# Replacements in a minibinder against a TfoX/Sxy family protein

The target was a TfoX/Sxy family protein from a Chloroflexota bacterium.

Target sequence: MAEHAMPSFSKSPPELAERFASVLDSYPQATRRKMFGYPAAFVGGNMATGLFRDRWVVRLPDDQVEAAKASGAESFEPAPGRRMKAFVLIPATDVEDDERIRGWVERGLAHAGSMPTKG

Starting binder: PPPEFSDRLVRRALEEARREGFGPEALLARHLFLAFPGSEEFLDIANSENGGAEAYRAFYEREKSRLSPEKQRMAEEILRELQ

Backbone model:
């Protein structure tokens, strides 16, 4: 309830930021820069995946977003009323599983790579 | 249209981000995200690899007349830190 009334952005835990970097080291097709101060990765100039606070976010095609939510992913709403429809929060338990997190990341990278190139 | 955050709530959010150690580019991006509710143009910029302080500044300069004087002052403070 307080979170809903007040927009707040805390830094990612250092261990999560290190894990993001370690995982993304396996995907040289992605370039990285900070978005809103959080680690993020891009393919063809399009955001694919990144961190938000203590969560890991991935961009997916519309038909995969609904399937992901049915499987336990959550809507990404970084501030009240600001839902980002193309993005989901990866389930925290999947983030801790190396095979599962890489599956999520690969789906996000594939989607971003299929989008029109920017820049 | 998505709800607009009050000047006080936006200022508090920026003050918290600064205390967490986020730099002026991140502060500007967050300010614009909160201050221009539902702006598809801003989101396209932010989600682009070429997003960043220069793109955010350009967007702000084009759109700033839509903001309250207080939200303009908040942005101007951050922009001075970028220089």
């Amino acid at each position: 309830m307080a979170e809903h009334a007040m927009p707040s952005f805390s830094k990612s835990p250092p261990e999560l930021a290190e894990r993001f970097a370690s995982v993304l080291d396996s995907y040289p097709q992605a370039t990285r820069r900070k978005m809103f101060g959080y680690p993020a990765a891009f393919v063809g100039g399009n955001m694919a995946t990144g961190l938000f606070r203590d969560r890991w976010v991935v961009r997916l095609p519309d038909d995969q977003v609904e399937a992901a939510k049915a499987s336990g992913a959550e809507s990404f709403e970084p501030a009240p009323g600001r839902r980002m429809k193309a993005f989901v929060l990866i389930p925290a338990t999947d983030v801790e599983d190396d095979e599962r997190i890489r599956g999520w990341v690969e789906r996000g990278l594939a989607h971003a790579g299929s989008m029109p190139t920017k820049g | 249209p998505p709800p607009e955050f009050s000047d006080r709530l936006v200022r508090r959010a920026l003050e918290e981000a600064r205390r967490e150690g986020f730099g002026p580019e991140a502060l500007l991006a967050r300010h614009l995200f909160l201050a221009f509710p539902g702006s598809e143009e801003f989101l396209d910029i932010a989600n682009s690899e070429n997003g960043g302080a220069e793109a955010y500044r350009a967007f702000y300069e084009r759109e700033k007349s839509r903001l309250s004087p207080e939200k303009q002052r908040m942005a101007e403070e951050i922009l001075r830190e970028l220089q």

All structures and outcomes here were computed, not measured, and real binding may differ.

## Trial 1: F to Y at position 5, N to T at position 47

The modeled complex suggested that Y5 and T47 together tightened binding relative to the starting binder, the initial reference. In the binder's opening loop, Y5 still rested against target P7 and R82 and added a hydrogen bond to the target's P80 backbone, which phenylalanine's side chain cannot make. In helix 3, T47 kept the backbone hydrogen bond to target M47. Neither replacement could be credited alone, and the pair became the reference.

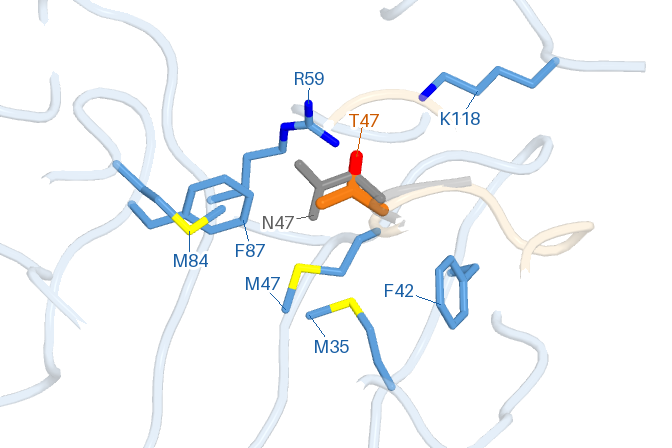
N to T at position 47, with the old side chain gray, the new one orange and target residues, including M47 and F87, blue. These views use one predicted model apiece and draw its polar contacts as dashes; the discussion ignores those that don't recur across predictions.

## Trial 2: Y to H at position 5, I to P at position 45

In the prediction, H5 and P45 rendered the binder far less sticky than the reference. H5 kept the bond to target P80 but lost tyrosine's packing against target P7 and R82. Where I45 had grazed target R33, P45 met target F42 and M47. Proline may have strained helix 3, though its effect could not be separated from that of the smaller ring at position 5. Both were dropped.

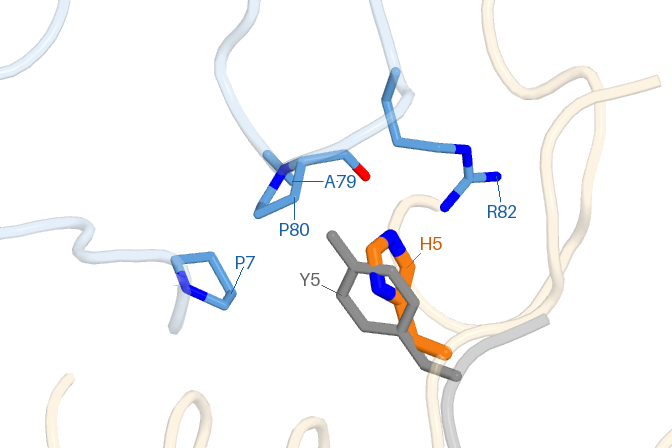
Y to H at position 5, beside target P7, P80 and R82.

## Trial 3: A to F at position 13, S to Y at position 48

Against the reference, the F13/Y48 variant tied on predicted affinity. In helix 1, F13 extended alanine's contact with target P7 to M6 and F9. In the loop after helix 3, Y48 traded a backbone hydrogen bond to target R33 for packing against target K118. Gains and losses may have canceled, and the reference stood.

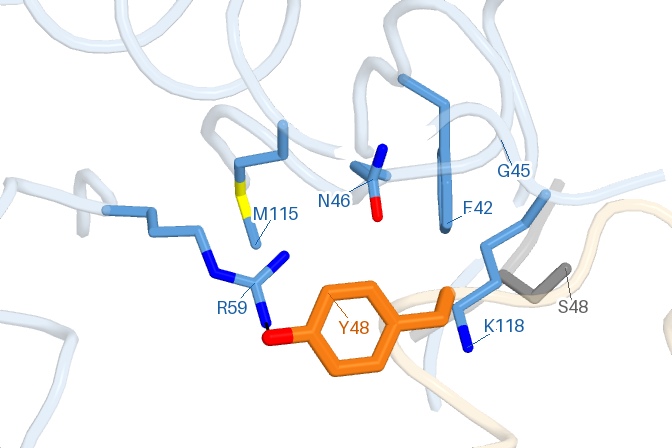
S to Y at position 48, near target N46 and K118.

## Trial 4: S to K at position 48

Our model suggested that S to K at position 48 hindered recognition of the target. K48 kept the backbone bond to target R33 and added a hydrogen bond to target N46, but binder D44 lost its bond to target K118. A positive charge near that lysine may have been unfavorable. S48 stayed.

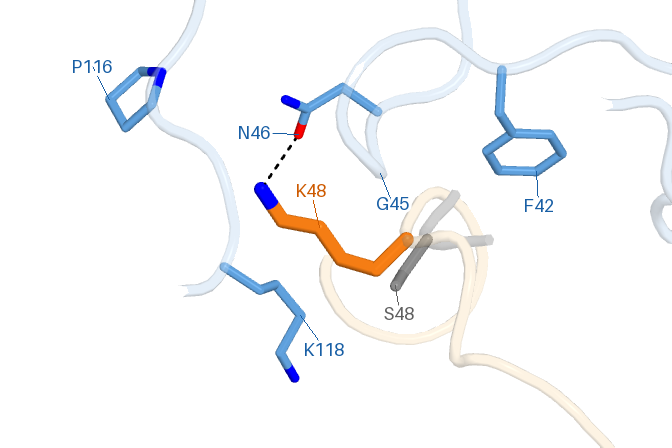
S to K at position 48, with target G45, N46 and K118.

## Trial 5: A to S at position 13, S to A at position 48

The modeled complex suggested that S13 with A48 left binding about level with the reference. S13 added a hydrogen bond to the backbone of target P7. A48 retained the bond to target R33, which ran through the binder's backbone and needed no hydroxyl. Neither small replacement was carried forward.

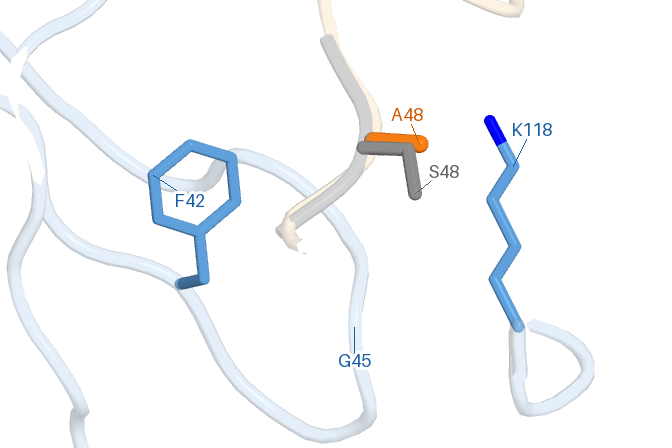
S to A at position 48, near target F42, G45 and K118.

## Trial 6: A to E at position 46

As modeled, A to E at position 46 made the binder less sticky than the reference. In helix 3, A46 had rested against target F36. E46 kept that contact and added a salt bridge to target R33 and a hydrogen bond to the target's F36 backbone. Stripping water from a carboxylate beside nonpolar target M35 and F36 may have cost more than those bonds returned. Alanine was retained.

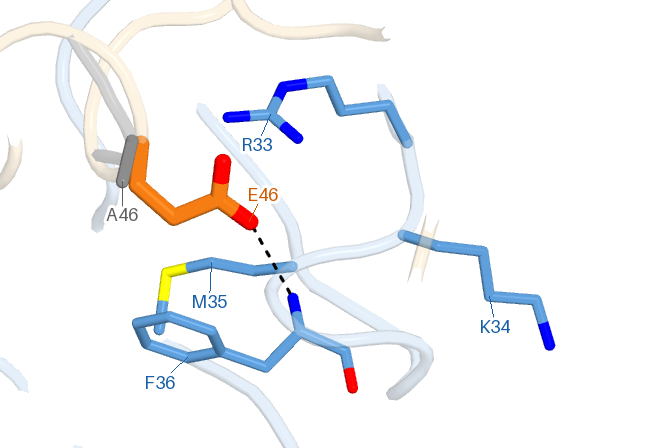
A to E at position 46, beside target R33, M35 and F36.

## Trial 7: A to T at position 29, T to V at position 47

Against the reference, the T29/V47 variant lost heavily on predicted affinity. V47 preserved the backbone bond and packed against target M47 and F87. In helix 2, T29 touched target F36 as alanine had, but binder A26 and F42 lost contact with that ring. Crowding by T29, loss of the hydroxyl at position 47, or both could have been responsible. Neither was kept.

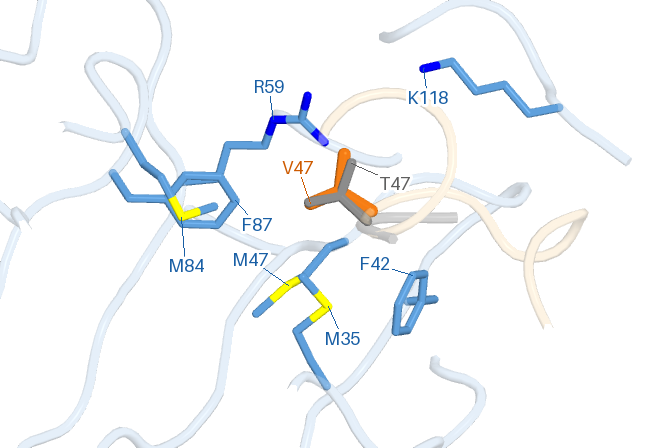
T to V at position 47, among target M47, M84 and F87.

## Trial 8: A to L at position 46, E to T at position 49

Our model suggested that L46 with T49 severely hindered recognition. In the reference, A46 sat against target F36, while loop residue E49 hydrogen-bonded to target T31, R33 and G45. The variant could not be placed reliably on the target, so no new contacts could explain the result. It was discarded.

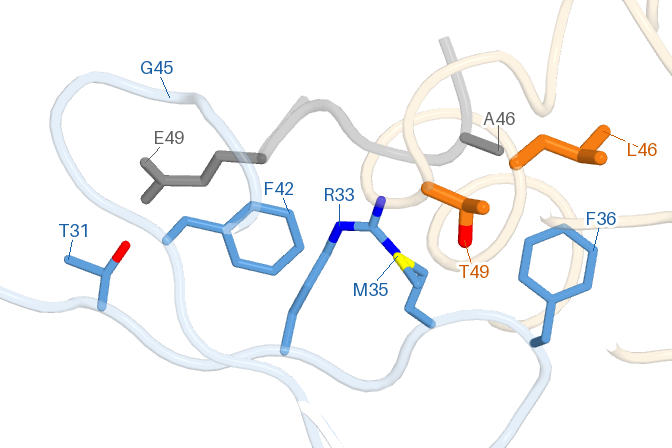
A to L at position 46 and E to T at position 49, laid onto the reference pose near target T31, R33 and F36.

## Trial 9: L to K at position 9, A to Q at position 26

The modeled complex suggested that K9 and Q26 greatly loosened binding relative to the reference. In helix 1, L9 had packed against target M6, which K9 only brushed. In helix 2, Q26 reached target G37 as well as F36. Losing the nonpolar leucine-methionine contact plausibly contributed, though this trial did not isolate it. The reference held.

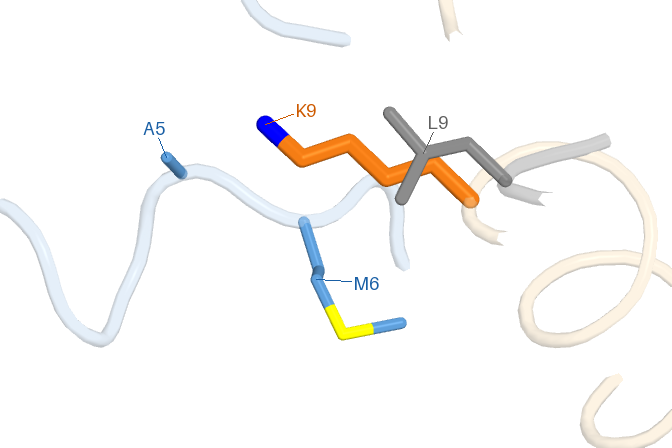
L to K at position 9, beside target A5 and M6.

## Trial 10: F to L at position 22, E to F at position 49

In the prediction, L22 and F49 left the binder less sticky than the reference. The ring of loop residue F22 had spanned target F9, S10, K11, G37 and Y38, whereas the smaller leucine scarcely reached the target. F49 kept its backbone bonds but could not reproduce glutamate's hydrogen bond to target T31. Either loss could have mattered, and both replacements were dropped.

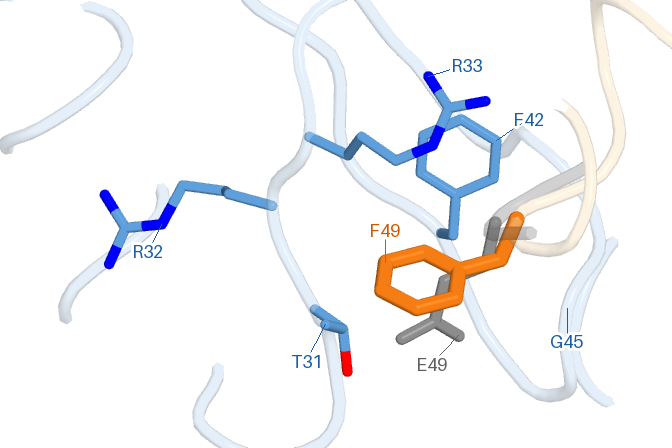
E to F at position 49, with target T31, R33 and F42.

## Trial 11: E to Y at position 49

Against the reference, the Y49 variant lost on predicted affinity. Tyrosine still touched target T31 and G45, but the hydrogen bonds to target T31 and R33 disappeared, as did packing against target F42. A hydroxyl on a rigid ring seemed a poor substitute for the flexible carboxylate. E49 stayed.

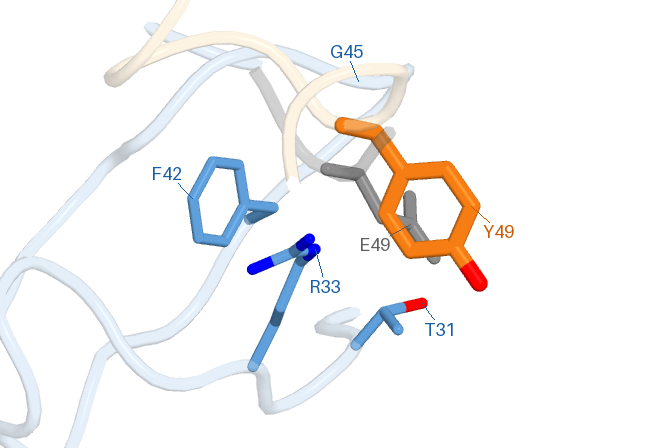
E to Y at position 49, near target T31, F42 and G45.

## Trial 12: R to M at position 30, Y to K at position 56

Our model suggested that M30 with K56 enhanced recognition. In helix 2, M30 gave up arginine's hydrogen bonds to the backbones of target F9 and F36 but still packed against both, and an uncharged chain may have suited those aromatic neighbors better. In helix 4, Y56 had skimmed target R33, while K56 made no lasting contact. The credit could not be divided, and both entered the new reference.

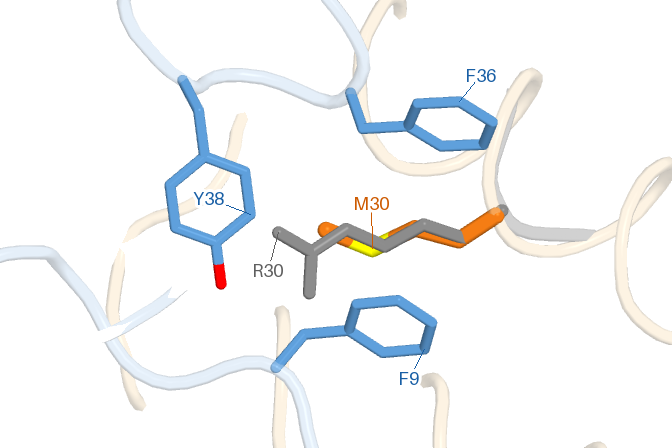
R to M at position 30, among target F9, F36 and Y38.

## Trial 13: L to E at position 9

The modeled complex suggested that L to E at position 9 loosened binding relative to the new reference. E9 gained a hydrogen bond to target H4 and still touched target M6, but lost target P7. Together with the earlier lysine variant, this pointed to a nonpolar patch that suited leucine better than either charge. L9 remained.

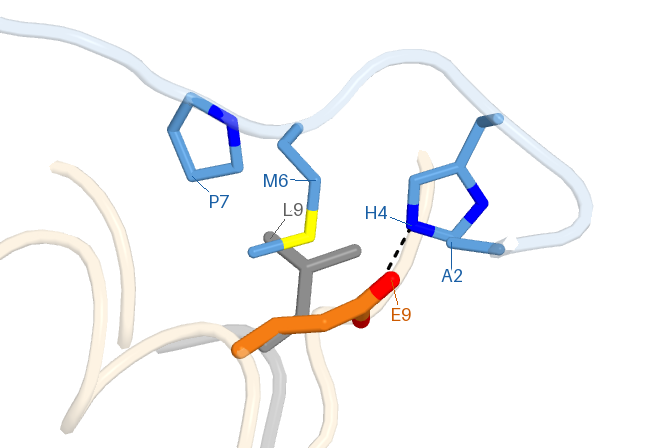
L to E at position 9, beside target H4, M6 and P7.

## Trial 14: P to R at position 3

As modeled, P to R at position 3 rendered the binder stickier than the reference. In the opening loop, R3 kept proline's contacts with target G81 and R82 and added hydrogen bonds to the backbones of target A5 and G81. Arginine's reach and its backbone NH, which proline lacks, probably allowed these bonds. This design became the reference.

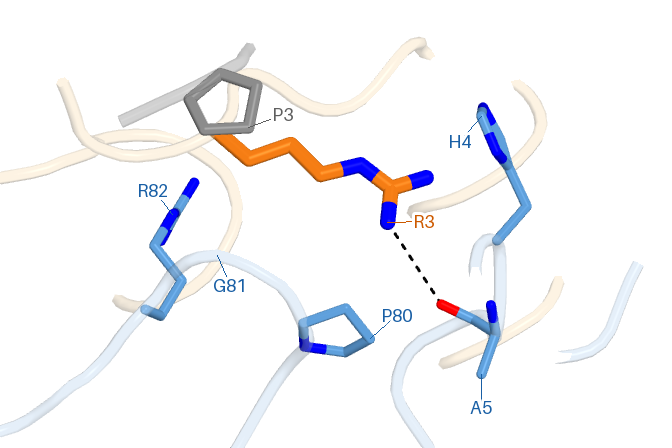
P to R at position 3, with target A5, G81 and R82.

## Trial 15: A to K at position 26, S to Y at position 48

Against the reference, the K26/Y48 variant lost by a wide margin on predicted affinity. K26, like alanine, hardly met the target, while Y48 exchanged serine's hydrogen bond to target K118 for contact with target F42. The binder shifted, losing its bonds from R3 to target A5 and from E20 to target K11. The earlier tie involving Y48 cast suspicion on K26, although the surrounding sequence had differed. Neither was kept.

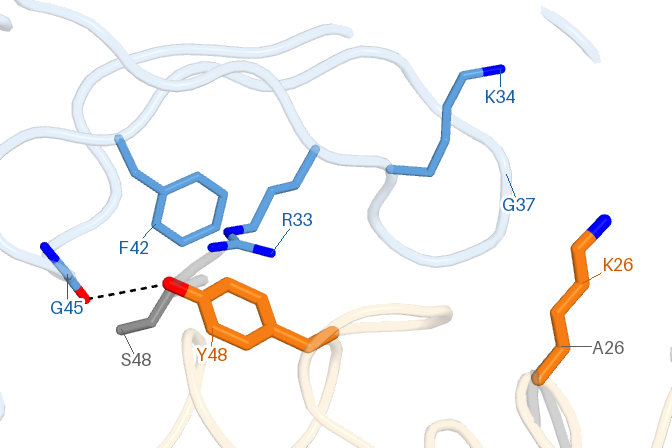
A to K at position 26 and S to Y at position 48, with the old binder laid onto the new pose near target G37 and F42.

## Trial 16: E to R at position 49

Our model suggested that E to R at position 49 hindered recognition. R49 held the backbone bond to target G45 but lost the hydrogen bond to target T31 and the packing against target F42. Reversing the charge beside target R33 may also have introduced repulsion. The reference was unchanged.

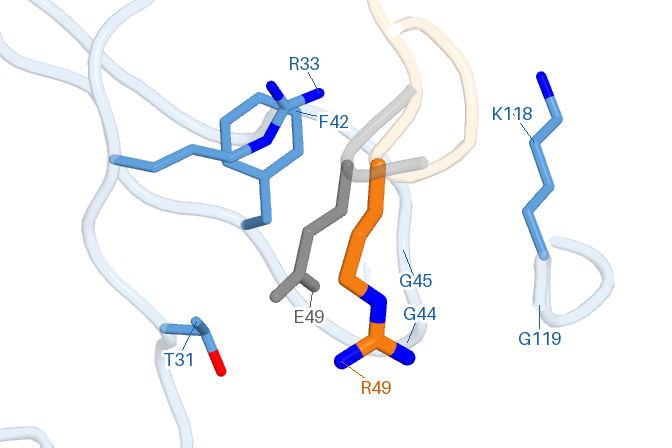
E to R at position 49, near target T31, R33 and G45.

## Trial 17: T to A at position 47

The modeled complex suggested that T to A at position 47 loosened binding relative to the reference. The backbone bond to target M47 survived, but binder S48 and E49 lost their hydrogen bonds to target K118 and T31, respectively. Threonine may have helped position the adjoining loop, and it was retained.

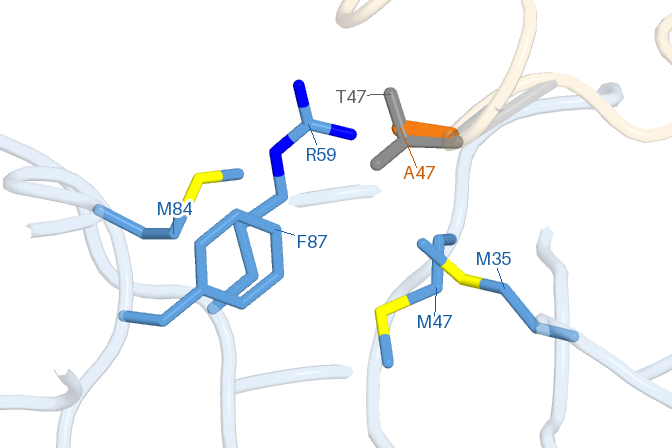
T to A at position 47, beside target M47, R59 and F87.

## The final design

The best design came from trial 14 and was predicted to bind far better than the start, with a confidently modeled interface. It carried P to R at position 3, F to Y at position 5, R to M at position 30, N to T at position 47 and Y to K at position 56.

Final sequence: PPREYSDRLVRRALEEARREGFGPEALLAMHLFLAFPGSEEFLDIATSENGGAEAKRAFYEREKSRLSPEKQRMAEEILRELQ

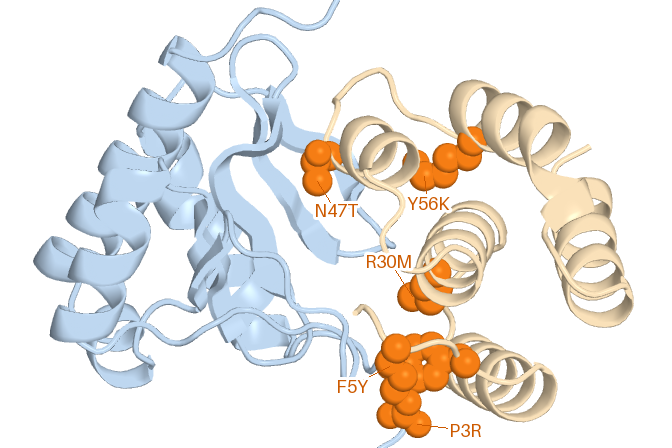
The final complex, with the target pale blue, the binder pale orange and the side chains that differ from the start as orange spheres.

## What the predictions favored

The predictions favored a nonpolar surface around target F9 and F36, supplied by binder F22, A29, M30, F33, L34, F42 and a small A46. Among these, M30 arrived only alongside K56, and F33, L34 and F42 were never varied. Target M6 was best served by a nonpolar side chain, leucine, at binder position 9.

Around that surface, the model preferred polar groups able to reach the target's backbone: R3 toward target A5, and probably Y5 toward target P80. At the end of helix 3 it favored T47, followed by a small, neutral residue at 48 and a glutamate at 49 that hydrogen-bonded to target T31.

The changes to avoid were charge at position 9, glutamate at 46, alanine at 47, lysine at 48, and aromatic or positive residues at 49. Proline at 45, smaller side chains at 5 or 22, and larger ones at 26 or 29 were also suspect, though seen only in pairs. Extra hydrogen bonds were no guarantee, since E9, E46 and K48 each added such bonding and still weakened predicted binding.